# Nanobody edits against a bacterial chagasin domain

The target was a bacterial proteinase inhibitor I42 chagasin domain-containing protein.

Target sequence: MDNATHHFEQSHFGTLHEVGLYDEVSIELLEYATAGFRWEITYESPEAVEVIDSEYVPPESDAAGAAGLRRFRLRLVREGHVRLALQMICPFRKDDPPAASGTIELQVRP

Starting nanobody, numbered sequentially along the chain: QVQLQESGGGLVQAGGSLRLSCAASGNISSIDAIGWYRQAPGKEREFVAGILYGATLYADSVKGRFTISRDNAKNTVYLQMNSLKPEDTAVYYCAARSSFGAEEYWGQGTQVTVSS

The two are predicted to dock like this:
Amino acid sequence: MDNATHHFEQSHFGTLHEVGLYDEVSIELLEYATAGFRWEITYESPEAVEVIDSEYVPPESDAAGAAGLRRFRLRLVREGHVRLALQMICPFRKDDPPAASGTIELQVRP
Amino acid sequence: QVQLQESGGGLVQAGGSLRLSCAASGNISSIDAIGWYRQAPGKEREFVAGILYGATLYADSVKGRFTISRDNAKNTVYLQMNSLKPEDTAVYYCAARSSFGAEEYWGQGTQVTVSS
């Protein structure tokens, strides 16, 4: 049986999902990179997550404040609960408040 | 692991220029924020300039004199430092930040000395 790919976006913040071991997760979020902010993802159990990549797709519009799209791709490599924490921050001024934040929770089953 | 190697430091007279390089290697696929920091003796480390996909940022003290740029083919970030002043004397560190796991990576530093 092939592994599944699960797609999440900002509307999924604060939700819990059941997923399979070795499934992929794609998280797509609006990002305001021209202001020096970008999404970071952290996880309480780093050993449960295999990073695939992170991609930024710029907006088609030149308008000030236009958002691009951030995509995180990762694979779930350990059973159990995985909490993904997401914050849109300026990486050079980490003590500044995030522009946005949220969580996605996963229960990884065989 | 990510490794960062700075180069290009040295001794220069006030008003002169230097170009620093920061070469990145290892598992760099998640590294999208690279910047320069500096620390003078007896002072706290301070942000100088940073490059992020879609943006460059500068400390007020270096705006108009320093330029950060990136050569993606070489995985290298540059800091062009013009109109150098004695107060720019410091160890300059390259730092990178991953969007995964909030991990930070630091080089060993390169000395810049600006004589009057």

All structures and effects on binding described here were predicted by computer, and none was measured in a laboratory.

## Nonpolar contacts of the CDR loops

The first mutant combined Ala55Tyr in CDR2 with Phe100Val in CDR3. Ala55 had only grazed the target's Ala33 and Thr34, while Phe100 lay against its Ile41, Val51, Asp53, Ser54 and Phe72. The mutant scored above the starting design and became the parent, the design on which further edits were made. Tyr55 packed against the target's Ala33, Thr34 and Tyr56, and Val100 settled among its Ile41, Tyr43, Val51 and Phe72. Fuller packing at 55 or a neater nonpolar fit at 100 could have been responsible.

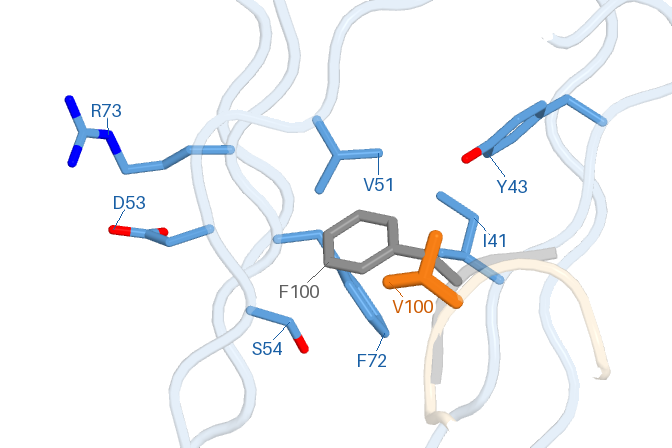
Phe100Val, with the old side chain in gray, the new one in orange and target residues, including Ile41, Tyr43, Val51 and Phe72, in blue. Dashes in these pictures mark polar contacts in a single prediction; the discussion ignores those that don't recur across predictions.

Ala33Val changed a binder CDR1 residue that rested on the target's Pro91 and Phe92. This mutant was predicted to bind worse than the parent. Valine kept those contacts and reached the target's Arg38, but the binder's framework Tyr37 lost its hydrogen bond to the backbone of target Phe92. The branched side chain probably took up too much room, disturbing the fit nearby.

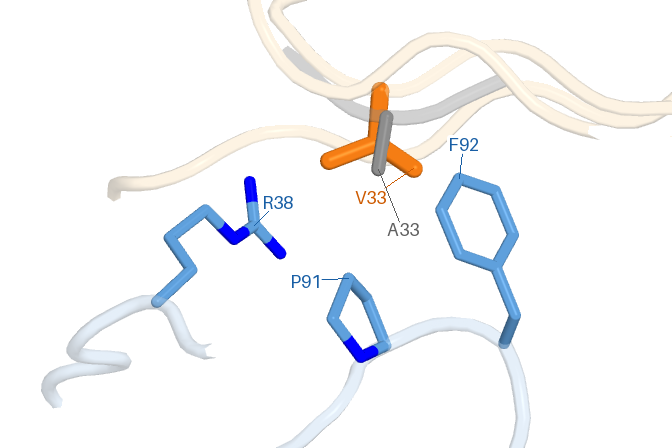
Ala33Val beside the target's Arg38, Pro91 and Phe92.

Tyr55Val replaced the binder ring that lay on the target's Ala33, Thr34 and Tyr56. The mutant scored about level with the parent, and Tyr55 stayed. Valine still covered Ala33 and Thr34 but no longer reached Tyr56, so the ring's extra contact seemed to matter little here.

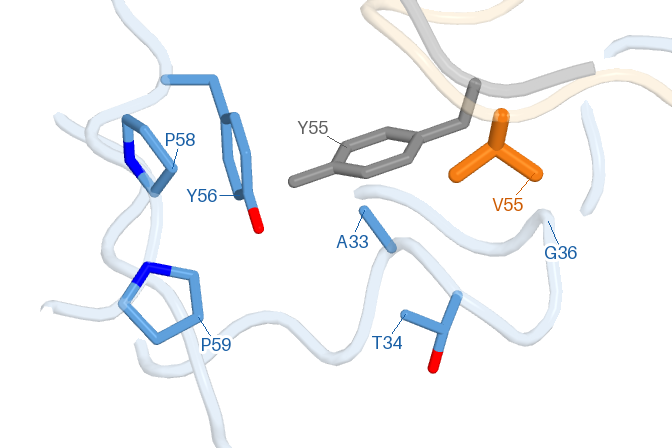
Tyr55Val near the target's Ala33, Thr34 and Tyr56.

## Around the target's Arg38

Asp32Ser removed a CDR1 carboxylate that formed salt bridges with the target's Arg38 and Arg70. The result scored below the parent. Serine offered a hydrogen bond to Arg38, and farther away the binder's Ser99 lost its backbone hydrogen bond with target Ile41. A neutral hydroxyl was probably a poor substitute for a negative charge beside these arginines.

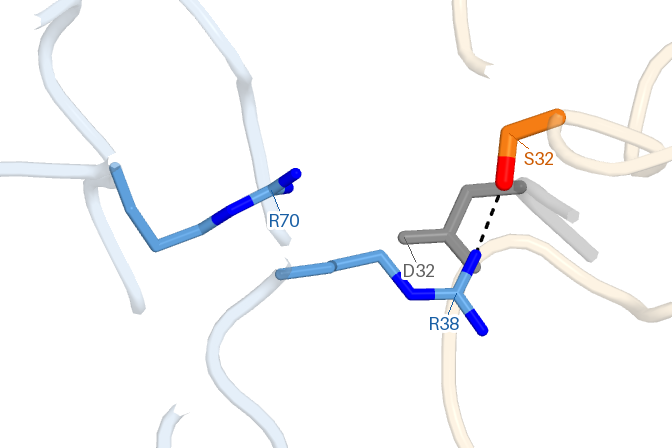
Asp32Ser with the target's Arg38 and Arg70.

Ala33Val was then paired with Ser99Phe. The binder's Ala33 sat on target Pro91 and Phe92; Ser99, in CDR3, touched target Arg38 and hydrogen-bonded to Ser54 and, backbone to backbone, to Ile41. The pair was predicted to bind far worse than the parent. Val33 again reached Arg38, while Phe99 lay only against Ser54, without the bond to Ile41. Since valine alone had cost less, the phenylalanine apparently added harm, perhaps by holding CDR3 away from the target's strand.

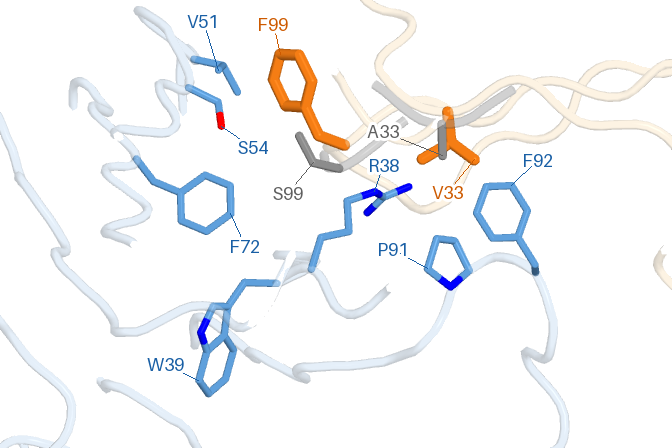
Ser99Phe and Ala33Val, with target residues including Arg38, Ser54, Phe72 and Phe92.

Gly35Ser in CDR1 came together with Tyr53Phe in CDR2. Gly35 had made only faint contact with the target's Phe92, whereas Tyr53 hydrogen-bonded to its Glu31 and Arg70 and packed against its Ala33, Tyr56 and Arg70. This mutant scored far below the parent. The prediction could not place it reliably on the target, so there were no new contacts to interpret. Losing the tyrosine hydroxyl may have mattered, as may adding a side chain at 35.

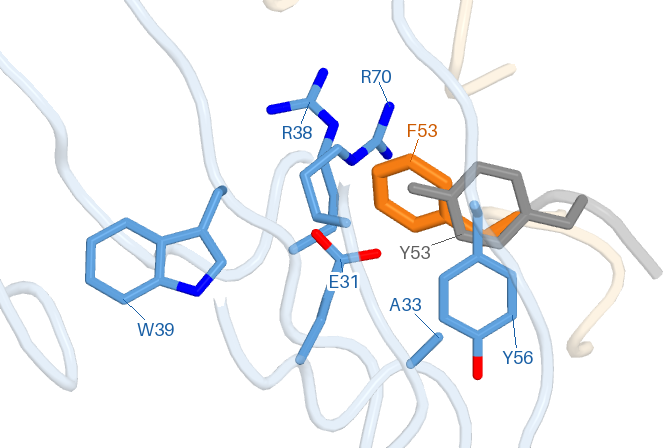
Tyr53Phe, laid onto the parent's pose, with target residues including Glu31, Tyr56 and Arg70.

The next mutant carried Leu52Trp in CDR2 and Ser98Gln in CDR3. Leu52 nestled among the target's Ala33, Gly36, Arg38 and Phe92, and Ser98 made a backbone hydrogen bond to Arg38. Predicted binding was worse than the parent's. Trp52 retained only Gly36 and Phe92, Gln98 merely brushed Arg38 and Glu40, and the binder's Tyr53 lost its bond to target Glu31. Either larger side chain could have upset the local fit.

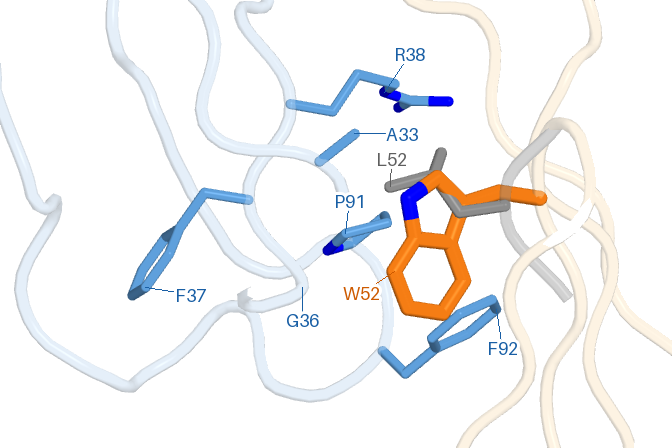
Leu52Trp among target residues including Ala33, Gly36, Arg38 and Phe92.

Ala33Met and Ser98Glu altered the binder alanine on target Pro91 and Phe92 and the serine bonded to target Arg38. Together they scored far below the parent. Met33 touched the same residues as alanine, but Glu98 hardly met Arg38, and the binder's Asp32 lost its salt bridge to target Arg70. Crowding at either position was plausible, and placing an acid near an arginine had not produced a new ion pair.

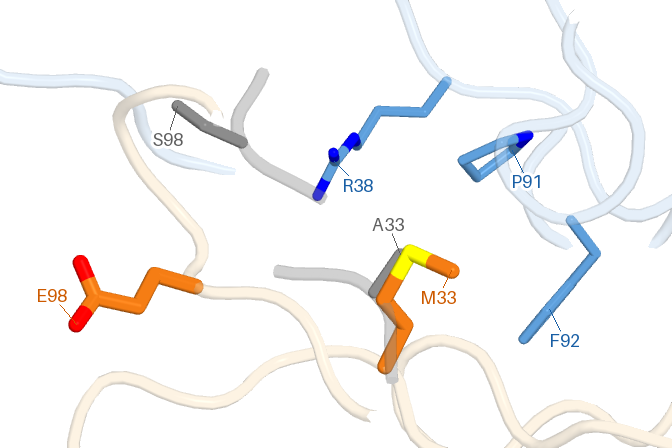
Ala33Met and Ser98Glu near the target's Arg38, Pro91 and Phe92.

Asp32Glu lengthened the binder acid that paired with the target's Arg38 and Arg70. The mutant was predicted to bind worse than the parent. Glutamate kept the salt bridges, yet the binder's Ser99 again lost its contact with Arg38 and its backbone bond with target Ile41. Taken with the serine result, this suggested that position 32 needed both the charge and the short reach of aspartate.

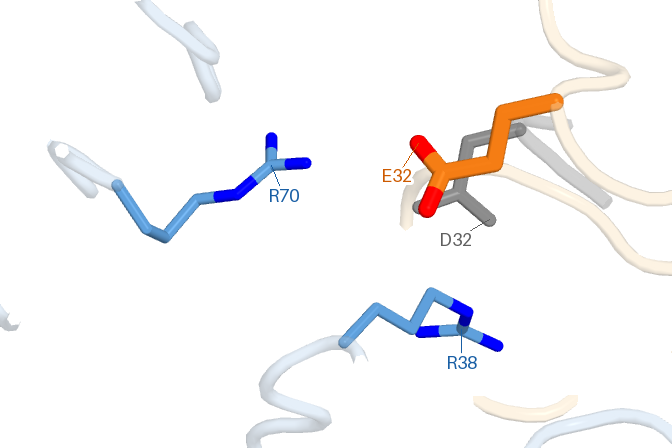
Asp32Glu with the target's Arg38 and Arg70.

## CDR2 and the target's charged side chains

Gly54Arg added a side chain at a CDR2 position that had no consistent contact with the target. It scored above the parent and was carried forward. Arg54 formed a salt bridge with Asp62 in a target loop, and the binder's neighboring Tyr55 now packed against and hydrogen-bonded to that same aspartate. The long, positive side chain probably helped by bringing an unused acid into the interface.

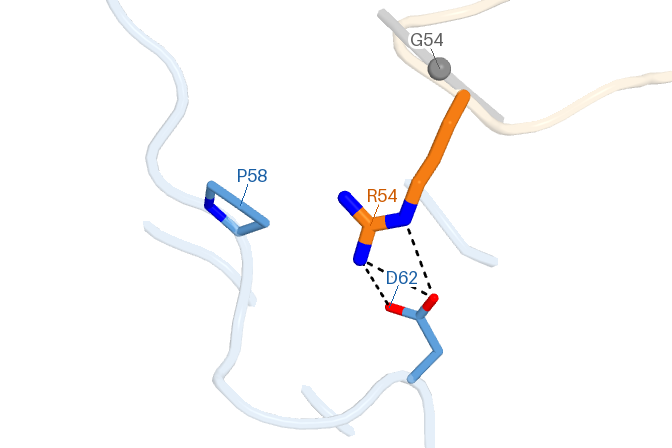
Gly54Arg with the target's Pro58 and Asp62.

Glu104Gly removed the CDR3 side chain that lay against the target's Lys94 and formed a salt bridge with it. This mutant was predicted to bind worse than the new parent. Glycine made no lasting contact with the target. The lost ion pair was the simplest explanation, although glycine may also have loosened the loop.

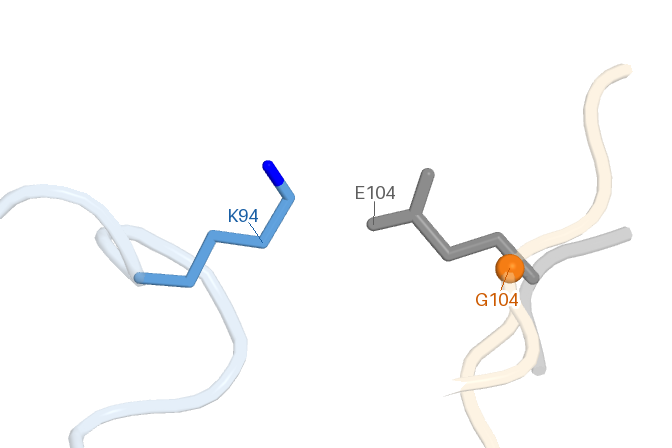
Glu104Gly beside the target's Lys94.

Gly35Pro was combined with Tyr53Leu. The binder's Gly35 scarcely reached target Phe92, while Tyr53 bonded to target Glu31 and Arg70 and rested on its Ala33 and Tyr56. The mutant scored far below the parent. Pro35 packed against Phe92, but Leu53 kept only Tyr56, and the binder's Tyr55 lost its hold on target Asp62. As with Gly35Ser and Tyr53Phe, the glycine and the hydroxyl had disappeared together, so the cost could not be assigned to either.

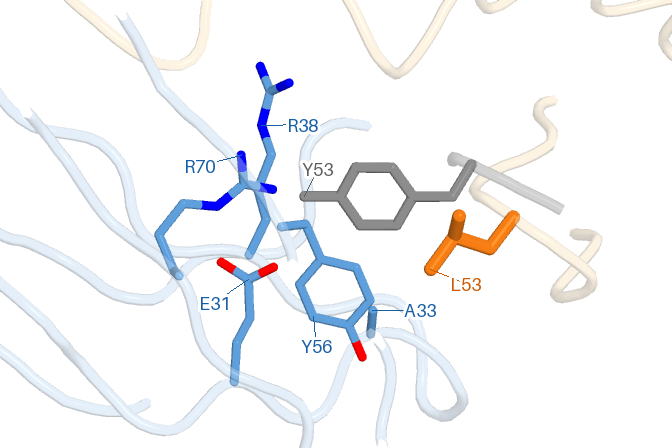
Tyr53Leu among target residues including Glu31, Ala33, Tyr56 and Arg70.

## CDR3 along the strand, and the surface near Phe92

Ser98Asp placed an acid at the binder position that made a backbone hydrogen bond to the target's Arg38. Its predicted binding was worse than the parent's. That bond survived, but no salt bridge appeared, and the adjacent Ser99 lost its contacts with the target's Arg38, Ile41 and Ser54. Aspartate seemed to disturb the way CDR3 lay along the strand.

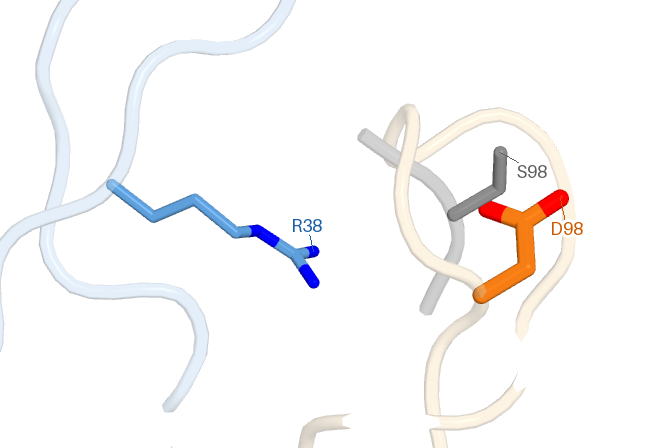
Ser98Asp beside the target's Arg38.

Leu57Ile changed the shape of a CDR2 side chain that rested on the target's Phe92. It scored about the same as the parent, which kept its leucine. Isoleucine held on to Phe92 and also touched target Gly36, suggesting that these similarly sized nonpolar residues served equally well.

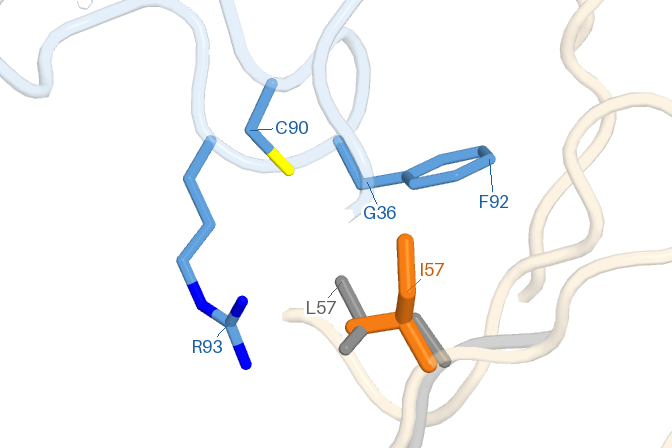
Leu57Ile near target residues including Gly36 and Phe92.

Gly101Ala added a methyl group to a CDR3 residue whose backbone hydrogen-bonded with that of the target's Ile41. The mutant scored below the parent. The bond remained, but the binder's Val100 lost contact with target Tyr43, while its Tyr37 and Arg54 gained packing on target Phe92 and Pro58, respectively. These mixed changes did not clearly explain the result; the loop may have favored a backbone shape easier for glycine.

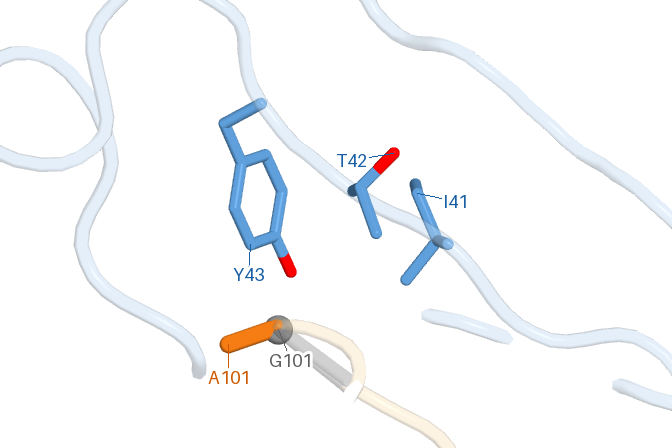
Gly101Ala with the target's Ile41, Thr42 and Tyr43.

Ile34Val in CDR1 was tried together with Ser98Asp. Ile34 only skimmed the target's Phe92, and Ser98 had its backbone bond to target Arg38. The pair was predicted to bind worse than the parent. Val34 remained just as peripheral, Asp98 made little contact with Arg38, and the binder's Ser99 lost the same contacts as with Ser98Asp alone. The aspartate could therefore account for the decline, with no sign of rescue by valine.

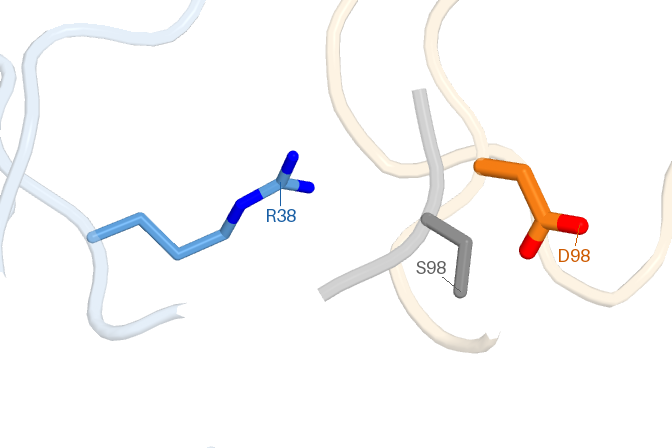
Ser98Asp, from the double mutant, beside the target's Arg38.

Leu57Phe was paired with Ser99Ala. The binder's Leu57 lay on target Phe92, while Ser99 touched target Arg38 and hydrogen-bonded to Ser54 and the Ile41 backbone. This mutant scored above the parent, and both edits were kept. Phe57 spread across the target's Thr34, Ala35, Gly36 and Phe92. Ala99 gave up the bond to Ser54 but kept the one to Ile41 and packed against Arg38 and Phe72. Broader coverage by the ring, a snug methyl group at 99, or both may have helped.

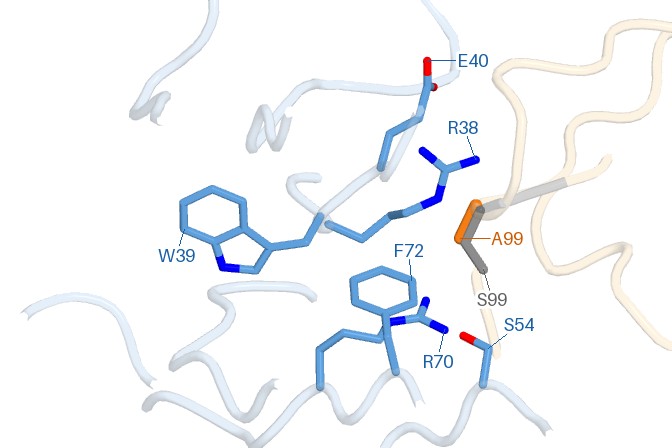
Ser99Ala among target residues including Arg38, Ser54 and Phe72.

## What the target wants from a binder

That mutant was the best design overall. It carried Gly54Arg, Ala55Tyr, Leu57Phe, Ser99Ala and Phe100Val, had a confidently modelled interface and was predicted to bind far better than the starting nanobody.

Final sequence: QVQLQESGGGLVQAGGSLRLSCAASGNISSIDAIGWYRQAPGKEREFVAGILYRYTFYADSVKGRFTISRDNAKNTVYLQMNSLKPEDTAVYYCAARSAVGAEEYWGQGTQVTVSS

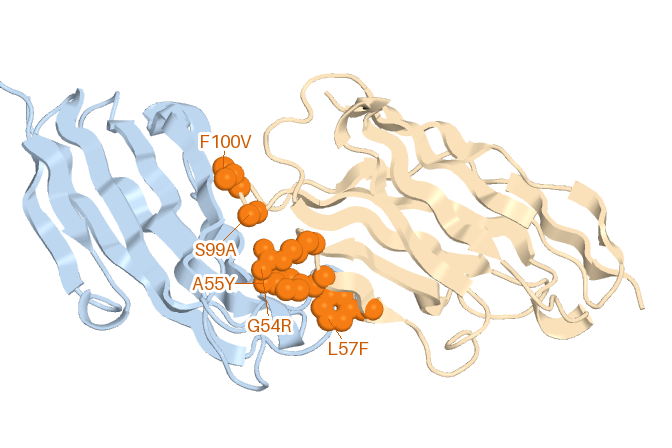
The final complex, with the target in pale blue, the binder in pale orange and the side chains that differ from the start as orange spheres.

The predictions favored matching the target's charges with well-placed partners: binder Asp32 for target Arg38 and Arg70, binder Arg54 for target Asp62, and binder Glu104 for target Lys94. Single edits supported each pairing, and at 32 the longer glutamate was no substitute.

They also favored a compact CDR3, with Ser98, Ala99, Val100 and Gly101 making backbone bonds to the target's Arg38 and Ile41 and setting valine into the nonpolar patch around its Val51 and Phe72. Near the target's Phe92, the preferred binder kept a small Ala33 and a medium-sized Leu52, with room for a ring at 57. Position 55 accepted tyrosine or valine when tested, and Tyr53 linked the target's Glu31 and Arg70. The evidence for Leu52, Tyr53, Phe57, Ala99 and Val100 came from paired edits, leaving their separate contributions uncertain.

The changes to avoid, on these predictions, were extra bulk at binder positions 33 and 101, a large ring at 99, an acid at 98, and replacing Gly35 and Tyr53 together.